# Mutating a minibinder against a DUF371 domain-containing protein

The target is a DUF371 domain-containing protein from Methanomicrobiales.

Target sequence: MLRNLHRRAPLISMGMELRERFFCFGHRYVTGTHRTTLEVTSETHLTPAGTCILGIGADRGAAGLGERFRKALANDRAEIFTVFAVGGESFTVNAKGSSTMTLDHPTDMVWRRSGYVCGRTVAIHADQTARSFPKSMIRSLQEGARMDVEMIVTIPDPDV

Starting minibinder sequence: REELRRRLEGMSEEQLRRYGKRFARNARRVIRSARRGEDRRTAERIMRFLENLFRRSPRSAVAYELEEEMEEVLIEMQ

Modelled complex:
Amino acid sequence: MLRNLHRRAPLISMGMELRERFFCFGHRYVTGTHRTTLEVTSETHLTPAGTCILGIGADRGAAGLGERFRKALANDRAEIFTVFAVGGESFTVNAKGSSTMTLDHPTDMVWRRSGYVCGRTVAIHADQTARSFPKSMIRSLQEGARMDVEMIVTIPDPDV
Amino acid sequence: REELRRRLEGMSEEQLRRYGKRFARNARRVIRSARRGEDRRTAERIMRFLENLFRRSPRSAVAYELEEEMEEVLIEMQ
């Protein structure tokens, strides 16, 4: 008798959501002055010239993110929310994914205001950069404090 | 491009800093030209060249400044 519609209107209460947590450390040479990017690296050296670098000694670079997480970032519909926490304060960055992300750099992770992608790029069209960090957080980083990072990727349409 | 790479291979850090300023001036001129012509391909090629050039040595202040300028141009083109 009836078999019209088994399809319900999409209650897309969920896209896919994945989370990745890692950590890094500040350094006395952190400046937080770069206007178009921010960076976390597993390398341990820093000079004042590295104005985008907020964290060193990370436990991973872009290639070290989990395989499912990297696949989710490499999607043109991905929305990326990153929480940086240091010294009892937090700061958030909203950005996008891209199907062109290769996520194959062994040491570096970069959030970019632009849409430029290289192996370091973990987020594009970011709404905040290194210069956006509150000065109090920059001071904590300059004291060498641990910074915890959580990246949250959401894909609103689950058919990808 | 090949000539620039070759000169950088044998330079001290002080020489790289000085040479990088002249390179930066020339790169900025090319960037402004690409922006006027809306040539995203040229802008991205320059960014890729800079990243490859400085990947294996400590990045200088000039390299970070150029990356910032190139990013702003790419933002304006999108």

All structures and binding effects here are computational predictions, with no experimental measurements behind them.

## Variant 1: A61M/E67M/E68Y/E71L

Predicted affinity following A61M/E67M/E68Y/E71L turns out far lower than that of the starting design. All these positions lie on the binder's helix 4, where Ala61 only grazes the target's Ala49. The glutamates do more: Glu67 forms a salt bridge with the target's Arg120, Glu68 hydrogen-bonds to the backbone of its Arg35, and Glu71 pairs with its Arg112 and hydrogen-bonds to its Ser114.

The variant has no reliably modelled binding mode. Removing so much negative charge opposite arginines is a likely cause, though no single mutation can be blamed.

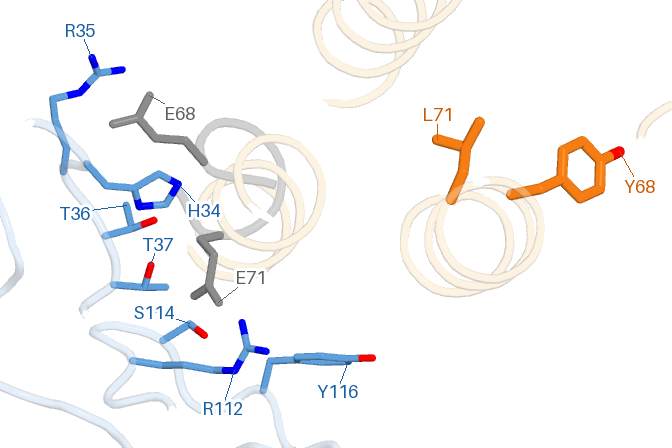
E71L and E68Y laid onto the earlier design's pose near the target's Arg35, Arg112 and Ser114, with old side chains gray, new ones orange and target residues blue. In every panel, a dashed line is a polar contact in that particular model; the text counts only contacts that most of the models share.

## Variant 2: E71K/Q78K

E71K/Q78K is predicted to destabilize the complex severely. Lysine at binder position 71 puts a positive charge where glutamate paired with the target's Arg112. The binder's terminal Gln78, which hydrogen-bonds to the backbone of the target's Gly115, also becomes positive. No dependable complex emerges, plausibly because like charges repel, and the starting design stays.

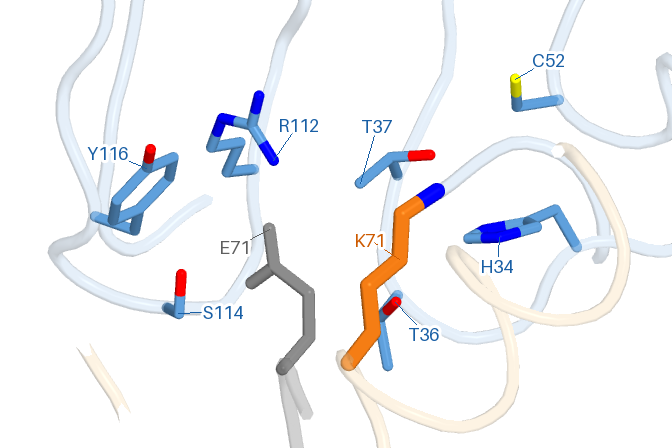
E71K laid onto the earlier design's pose near the target's Thr36, Arg112 and Ser114.

## Variant 3: R48E/R59D

For R48E/R59D, predicted affinity is essentially unaltered. Position 48, on the binder's helix 3, only skims the target's Tyr116 with either side chain. In the following loop, Arg59 forms a salt bridge with the target's Glu39 but also sits near its positive Arg120. Asp59 has neither interaction and lightly brushes the target's His45, Thr47 and Ala49.

Losing an attraction and a repulsion together may roughly cancel out. Neither mutation is carried forward.

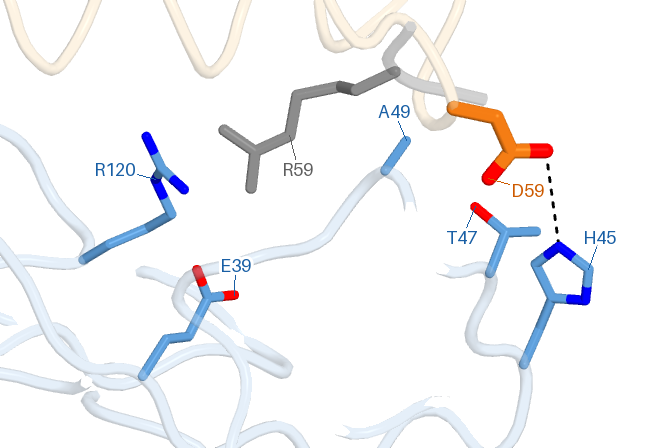
R59D with the target's Glu39, His45, Thr47, Ala49 and Arg120.

## Variant 4: E51K

With E51K, binding is expected to fall far below that of the best design so far. Glu51, on the binder's helix 3, forms salt bridges with the target's Arg112 and Arg120 while resting against its Tyr116 and Cys118. With lysine there, the binder cannot be placed with any certainty. This mutation stands alone, so the loss belongs to position 51, most likely because a positive group now faces the arginines.

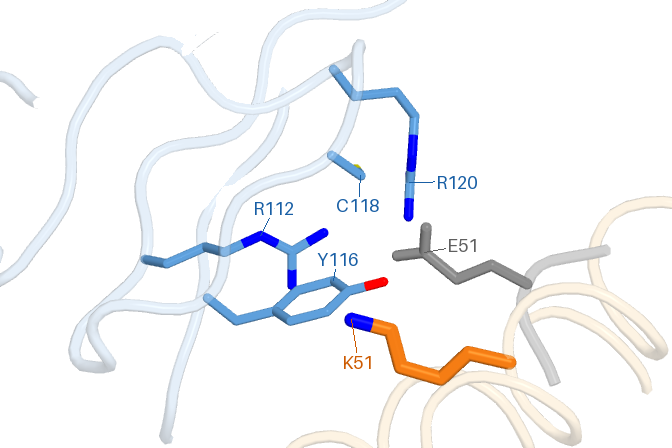
E51K laid onto the earlier design's pose beside the target's Arg112, Tyr116, Cys118 and Arg120.

## Variant 5: E68R/E71Q

E68R/E71Q greatly weakens predicted binding. Arginine at binder position 68 brings positive charge to a site beside the target's His34 and Arg35. Glutamine at 71 keeps roughly the shape of glutamate and can still hydrogen-bond, but it cannot form a salt bridge with the target's Arg112. The model finds no convincing arrangement, which suggests that polarity alone is not enough for this pair of positions.

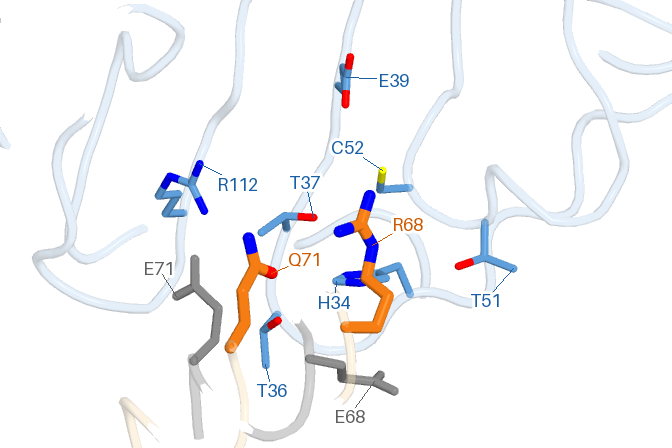
E71Q and E68R laid onto the earlier design's pose near the target's His34, Thr36 and Arg112.

## Variant 6: E51S/A61S/E68Y/L74K

Once E51S/A61S/E68Y/L74K is made, the modelled interaction is badly undermined. The binder gives up the acidic groups of Glu51 and Glu68, and Leu74, which lies against the ring of the target's Tyr116, becomes a charged lysine. A61S alters only a marginal contact. No trustworthy structure results, so lost charge pairing and lost hydrophobic contact cannot be told apart as causes.

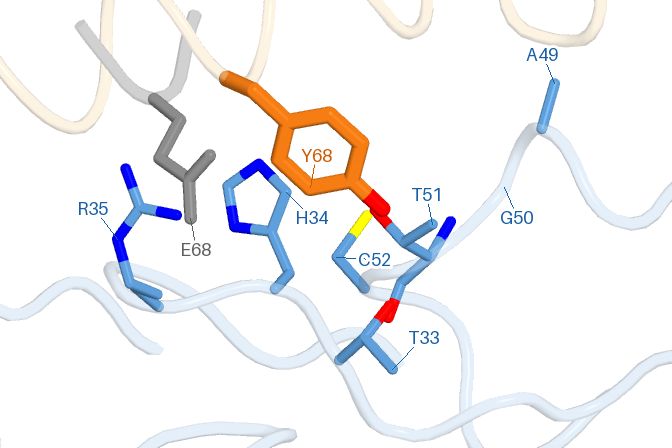
E68Y laid onto the earlier design's pose near the target's His34, Arg35 and Cys52.

## Variant 7: F23L/D39L/E51D/R59K

Predicted affinity following F23L/D39L/E51D/R59K turns out higher. Binder positions 23 and 39, on helices 2 and 3, have no lasting target contact before or after. The shorter Asp51 loses the salt bridges of Glu51, but stays against the target's Tyr116 and Cys118 and now hydrogen-bonds to the tyrosine. Lys59 pairs with the target's Glu43 and Asp108, whereas Arg59 paired with its Glu39 and lay close to its Arg120.

Elsewhere, the backbone of the binder's Met47 gains a hydrogen bond to the target's Tyr116, and the binder's Phe54 settles against the target's Arg120. Credit cannot be divided among the mutations, but salt bridges at position 51 appear dispensable in this setting, where the negative charge remains. All four mutations are carried forward in the new best design so far.

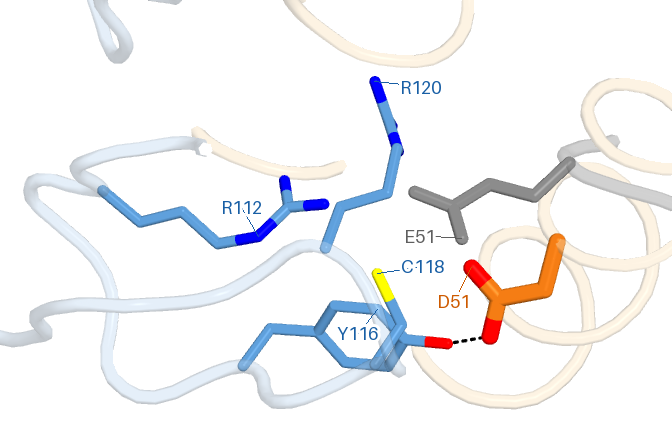
E51D beside the target's Arg112, Tyr116, Cys118 and Arg120.

## Variant 8: E72K/I75F

E72K/I75F is predicted to destabilize the complex. On the binder's helix 4, Glu72 forms a salt bridge with the target's Arg35 and leans on its Thr36, while Lys72 keeps only a faint contact with the threonine. Ile75 fits against the target's Thr36, Arg113 and Ser114, but Phe75 retains only Arg113.

The binder's Asp51 gains a salt bridge with the target's Arg120, while its Met47 loses the hydrogen bond to Tyr116. Charge reversal and a poorer fit of the rigid ring may both contribute to the decline, and neither mutation is kept.

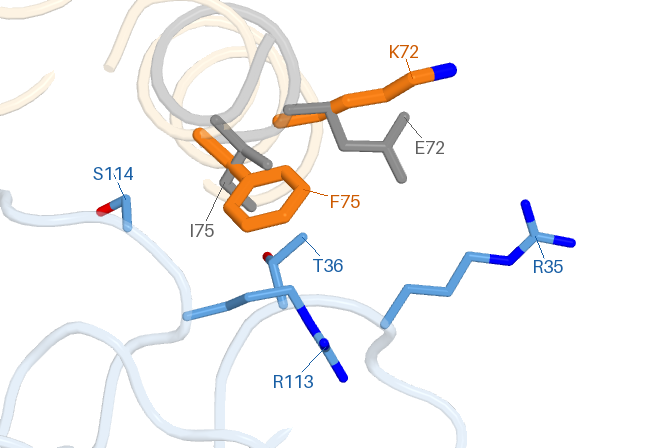
I75F and E72K with the target's Arg35, Thr36, Arg113 and Ser114.

## Variant 9: N52E

For N52E, predicted affinity is improved. Neither asparagine nor glutamate at this position on the binder's helix 3 makes a steady contact with the target. The binder's Lys59 now lies near the target's Arg120, and its Met47 loses the hydrogen bond to Tyr116, so the contacts do not explain the gain.

Glutamate favors a helix more than asparagine does, and extra negative charge may suit an arginine-rich site, but both ideas are inferences. N52E joins the best design so far.

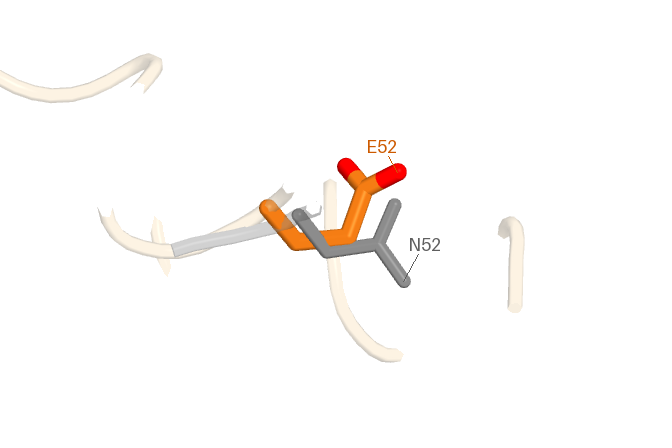
N52E, with no target residue close enough to be drawn.

## Variant 10: R48L/E71W/E72D/L74F

With R48L/E71W/E72D/L74F, binding is expected to decrease sharply relative to the best design so far. A bulky tryptophan replaces the binder's Glu71, removing the carboxylate that engages the target's Arg112 and Ser114. Asp72 offers a shorter reach toward the target's Arg35, while Leu48 and Phe74 change residues that adjoin its Tyr116. The binding mode becomes uncertain, with the loss of Glu71 a plausible but unisolated cause.

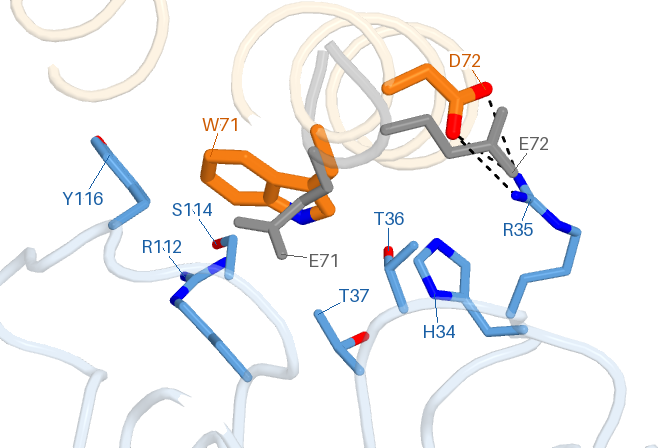
E71W and E72D near the target's Arg35, Thr36, Arg112 and Ser114.

## Variant 11: S60V/E67Q/E72I/L74G

S60V/E67Q/E72I/L74G strongly weakens predicted binding. At this stage the binder's Glu67 bridges the target's Arg112 and Arg120, and its Glu72 pairs with the target's Arg35. Both lose their charge. Gly74 removes the side chain that meets the target's Tyr116 and may loosen helix 4, while S60V changes a loop residue at the fringe of the site. The model offers no reliable complex in which to separate these effects.

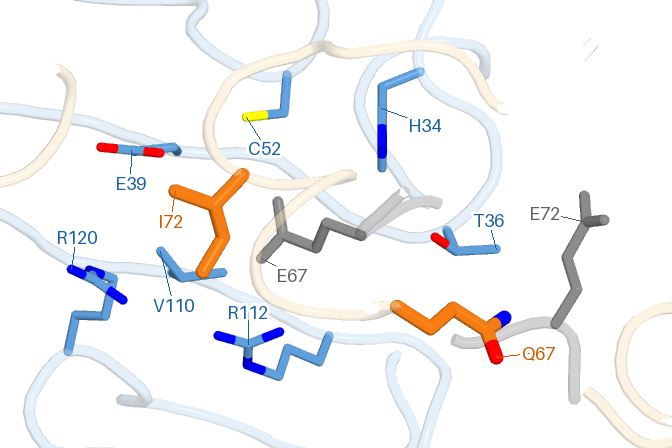
E67Q and E72I near the target's His34, Thr36, Arg112 and Arg120.

## Variant 12: R1S

Once R1S is made, the modelled interaction is preserved at about the same level. The binder's first residue has no steady target contact as either arginine or serine, which fits the neutral result. The binder's Lys59 is no longer close to the target's Arg120, but this brings no clear benefit, and Arg1 stays.

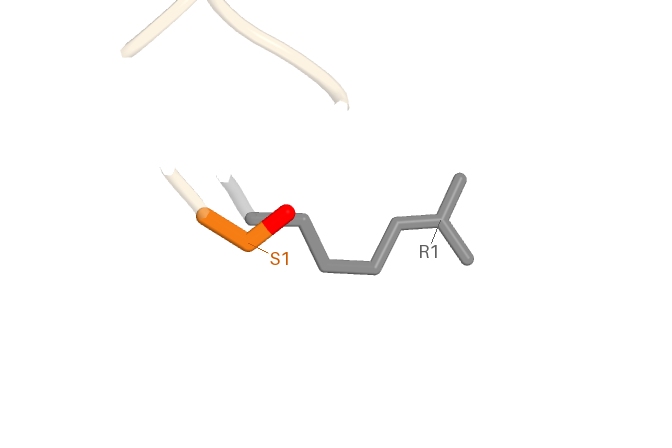
R1S, with no target residue near enough to be shown.

## Variant 13: M47W/D51W/E68L/L74T

Predicted affinity following M47W/D51W/E68L/L74T turns out much lower. The binder's Met47, Asp51 and Leu74 all touch the target's Tyr116, and they give way to large tryptophans and a small threonine. Leu68 can reproduce neither the salt bridge nor the hydrogen bond that Glu68 makes with the target's Arg35. No credible placement is found, perhaps because of crowding around the tyrosine combined with lost acidic groups.

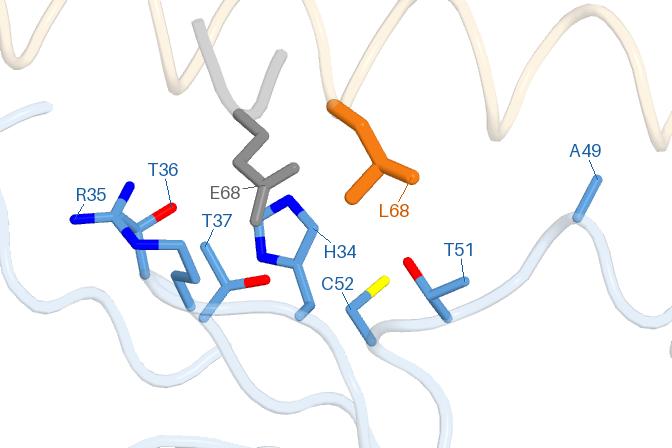
E68L near the target's His34, Arg35 and Thr36.

## Variant 14: K59R/L74V

K59R/L74V is predicted to destabilize the complex. Arginine at binder position 59 loses lysine's salt bridges with the target's Glu43 and Asp108, yet remains near its positive Arg120. The shorter Val74 touches the target's Ser114 instead of Tyr116.

The tyrosine gains contacts with the binder's Glu44 and the backbones of its Met47 and Arg48, but these apparently do not compensate. Either mutation could be responsible, and both Lys59 and Leu74 are retained.

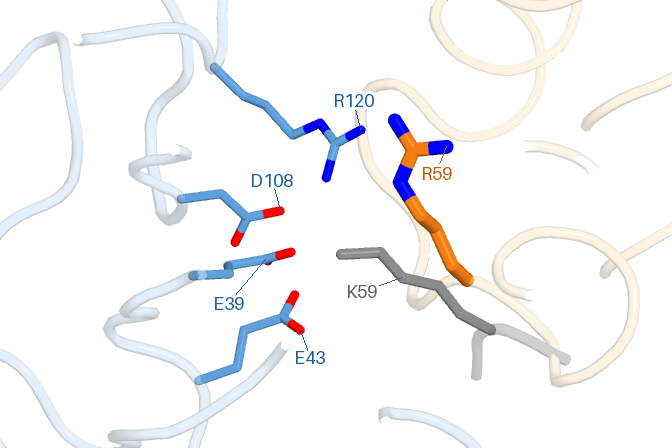
K59R with the target's Glu39, Glu43, Asp108 and Arg120.

## Variant 15: A34R/R48E

For A34R/R48E, predicted affinity is improved. Binder position 34 lies in a loop and has no steady target contact with either residue. Glu48 loses even the slight contact that Arg48 had with the target's Tyr116.

The effect therefore seems indirect. The binder's Leu50 and the backbone of its Asp51 now engage the target's Tyr116, its Tyr64 hydrogen-bonds to the target's Glu39, and its Lys59 is clear of Arg120. Contacts with the target's Cys118 and Ala49 are lost. R48E was also part of the neutral variant 3, so it cannot be credited alone. Both mutations enter the best design so far.

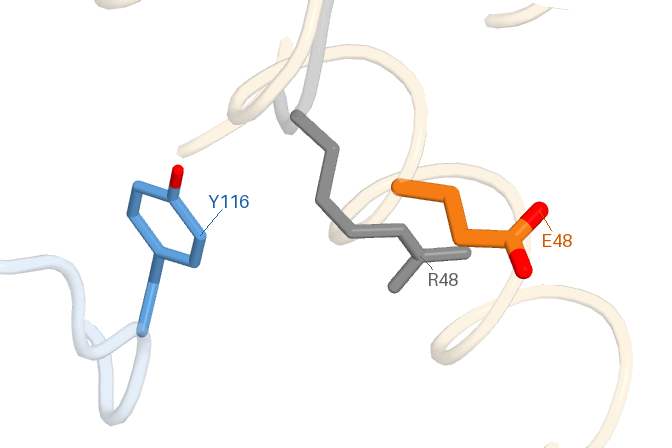
R48E with the target's Tyr116.

## Variant 16: Y64N

With Y64N, binding is expected to drop far below that of the best design so far. Tyr64, on the binder's helix 4, lies against the target's Gly50 and Cys52, hydrogen-bonds to its Glu39, and makes a backbone hydrogen bond with its His34. Asn64 merely grazes the target's His34, Ala49 and Thr51.

Helix 3 also loses contacts with the target's Tyr116 and Arg120, although the binder's Glu72 and Leu74 pick up others. Asparagine is probably too small and polar to replace the ring, whose loss seems to unsettle the wider interface.

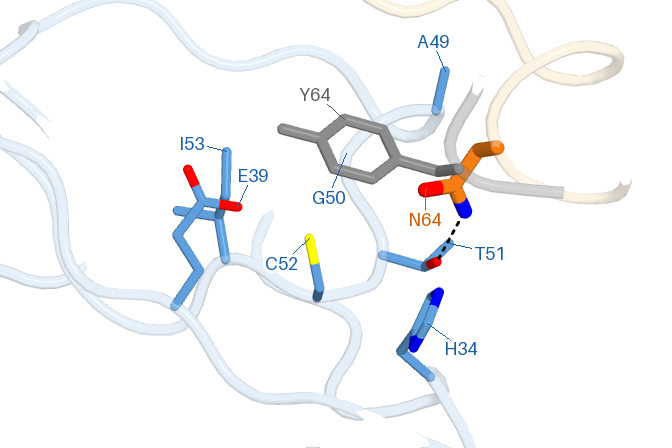
Y64N with the target's His34, Glu39, Gly50 and Cys52.

## Variant 17: E68P

E68P drastically weakens predicted binding. The binder's Glu68 rests against the target's His34 and Arg35, engaging both the side chain and the backbone of that arginine. Proline can make neither polar interaction, and it lacks the backbone NH needed within helix 4. No well-defined complex is obtained, which could reflect a distorted helix as much as the missing glutamate.

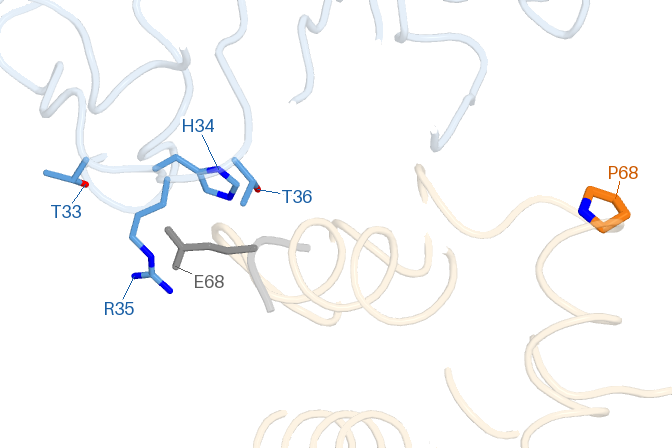
E68P laid onto the earlier design's pose beside the target's Thr33, His34, Arg35 and Thr36.

## Variant 18: S60I/Y64L

Once S60I/Y64L is made, the modelled interaction is undermined. In the binder's loop, Ile60 loses the light touch that Ser60 had with the target's Ala49. Leu64 keeps the backbone hydrogen bond with the target's His34 and the contact with its Gly50, but loses Cys52 and the hydrogen bond to Glu39.

The decline is smaller than with Asn64, which suggests that hydrophobic bulk does part of tyrosine's job, though S60I clouds the comparison. Neither mutation is kept.

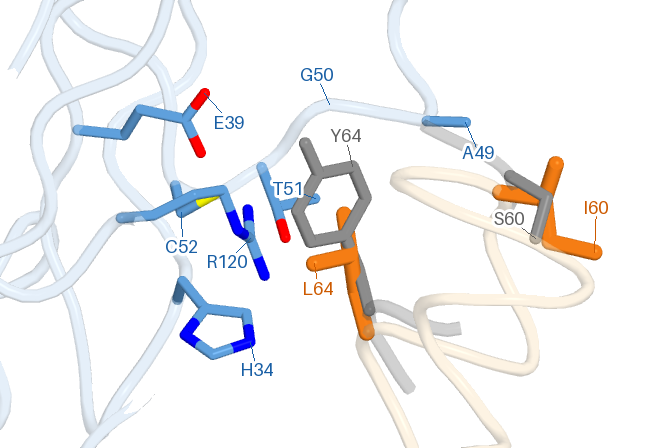
Y64L and S60I near the target's His34, Glu39, Ala49, Gly50 and Cys52.

## The final design

The best design overall is variant 15, which carries F23L/A34R/D39L/R48E/E51D/N52E/R59K relative to the start. It is predicted to bind far better than the starting design, with a confidently modelled interface.

Final sequence: REELRRRLEGMSEEQLRRYGKRLARNARRVIRSRRRGELRRTAERIMEFLDELFRRSPKSAVAYELEEEMEEVLIEMQ

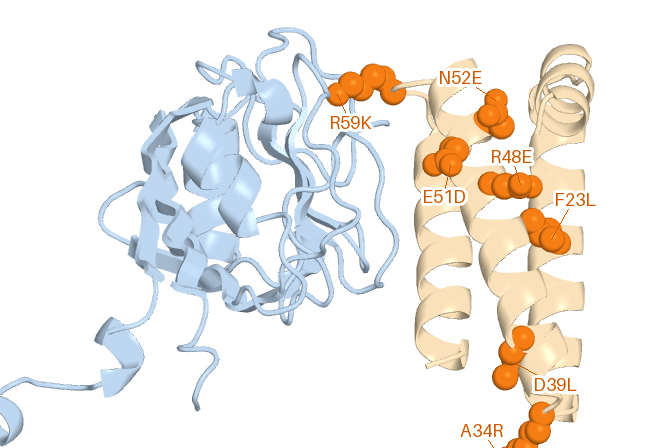
The whole final complex, with the target pale blue, the binder pale orange and side chains that differ from the start as orange spheres.

## What this target wants from a binder

The predictions favor an acidic face on the binder's helix 4. Glu67 pairs with the target's Arg112 and Arg120, Glu68 and Glu72 with its Arg35, and Glu71 with its Arg112 and Ser114. Every variant that replaces any of these glutamates fares worse, though nearly all carry other mutations too.

The clearest single-position preferences are for tyrosine at binder position 64, where ring and hydroxyl both find partners, and against lysine at 51. In the final model, the binder's Asp51 joins Met47 and Leu50 around the target's Tyr116, while its Phe54 meets the target's Arg120. Aliphatic Leu74 and Ile75 cover the target's Ser114, and the binder's Lys59 reaches the target's Glu39, Glu43 and Asp108, although that loop position appears more forgiving. Glutamate at binder position 52 is favored despite making no steady contact.

The predictions disfavor positive or neutral replacements for the acids facing the target's arginines, a small polar residue at position 64, and proline at 68. Larger aromatics at 47, 51, 71, 74 and 75 appear only in variants with weaker predicted binding, so they also call for caution.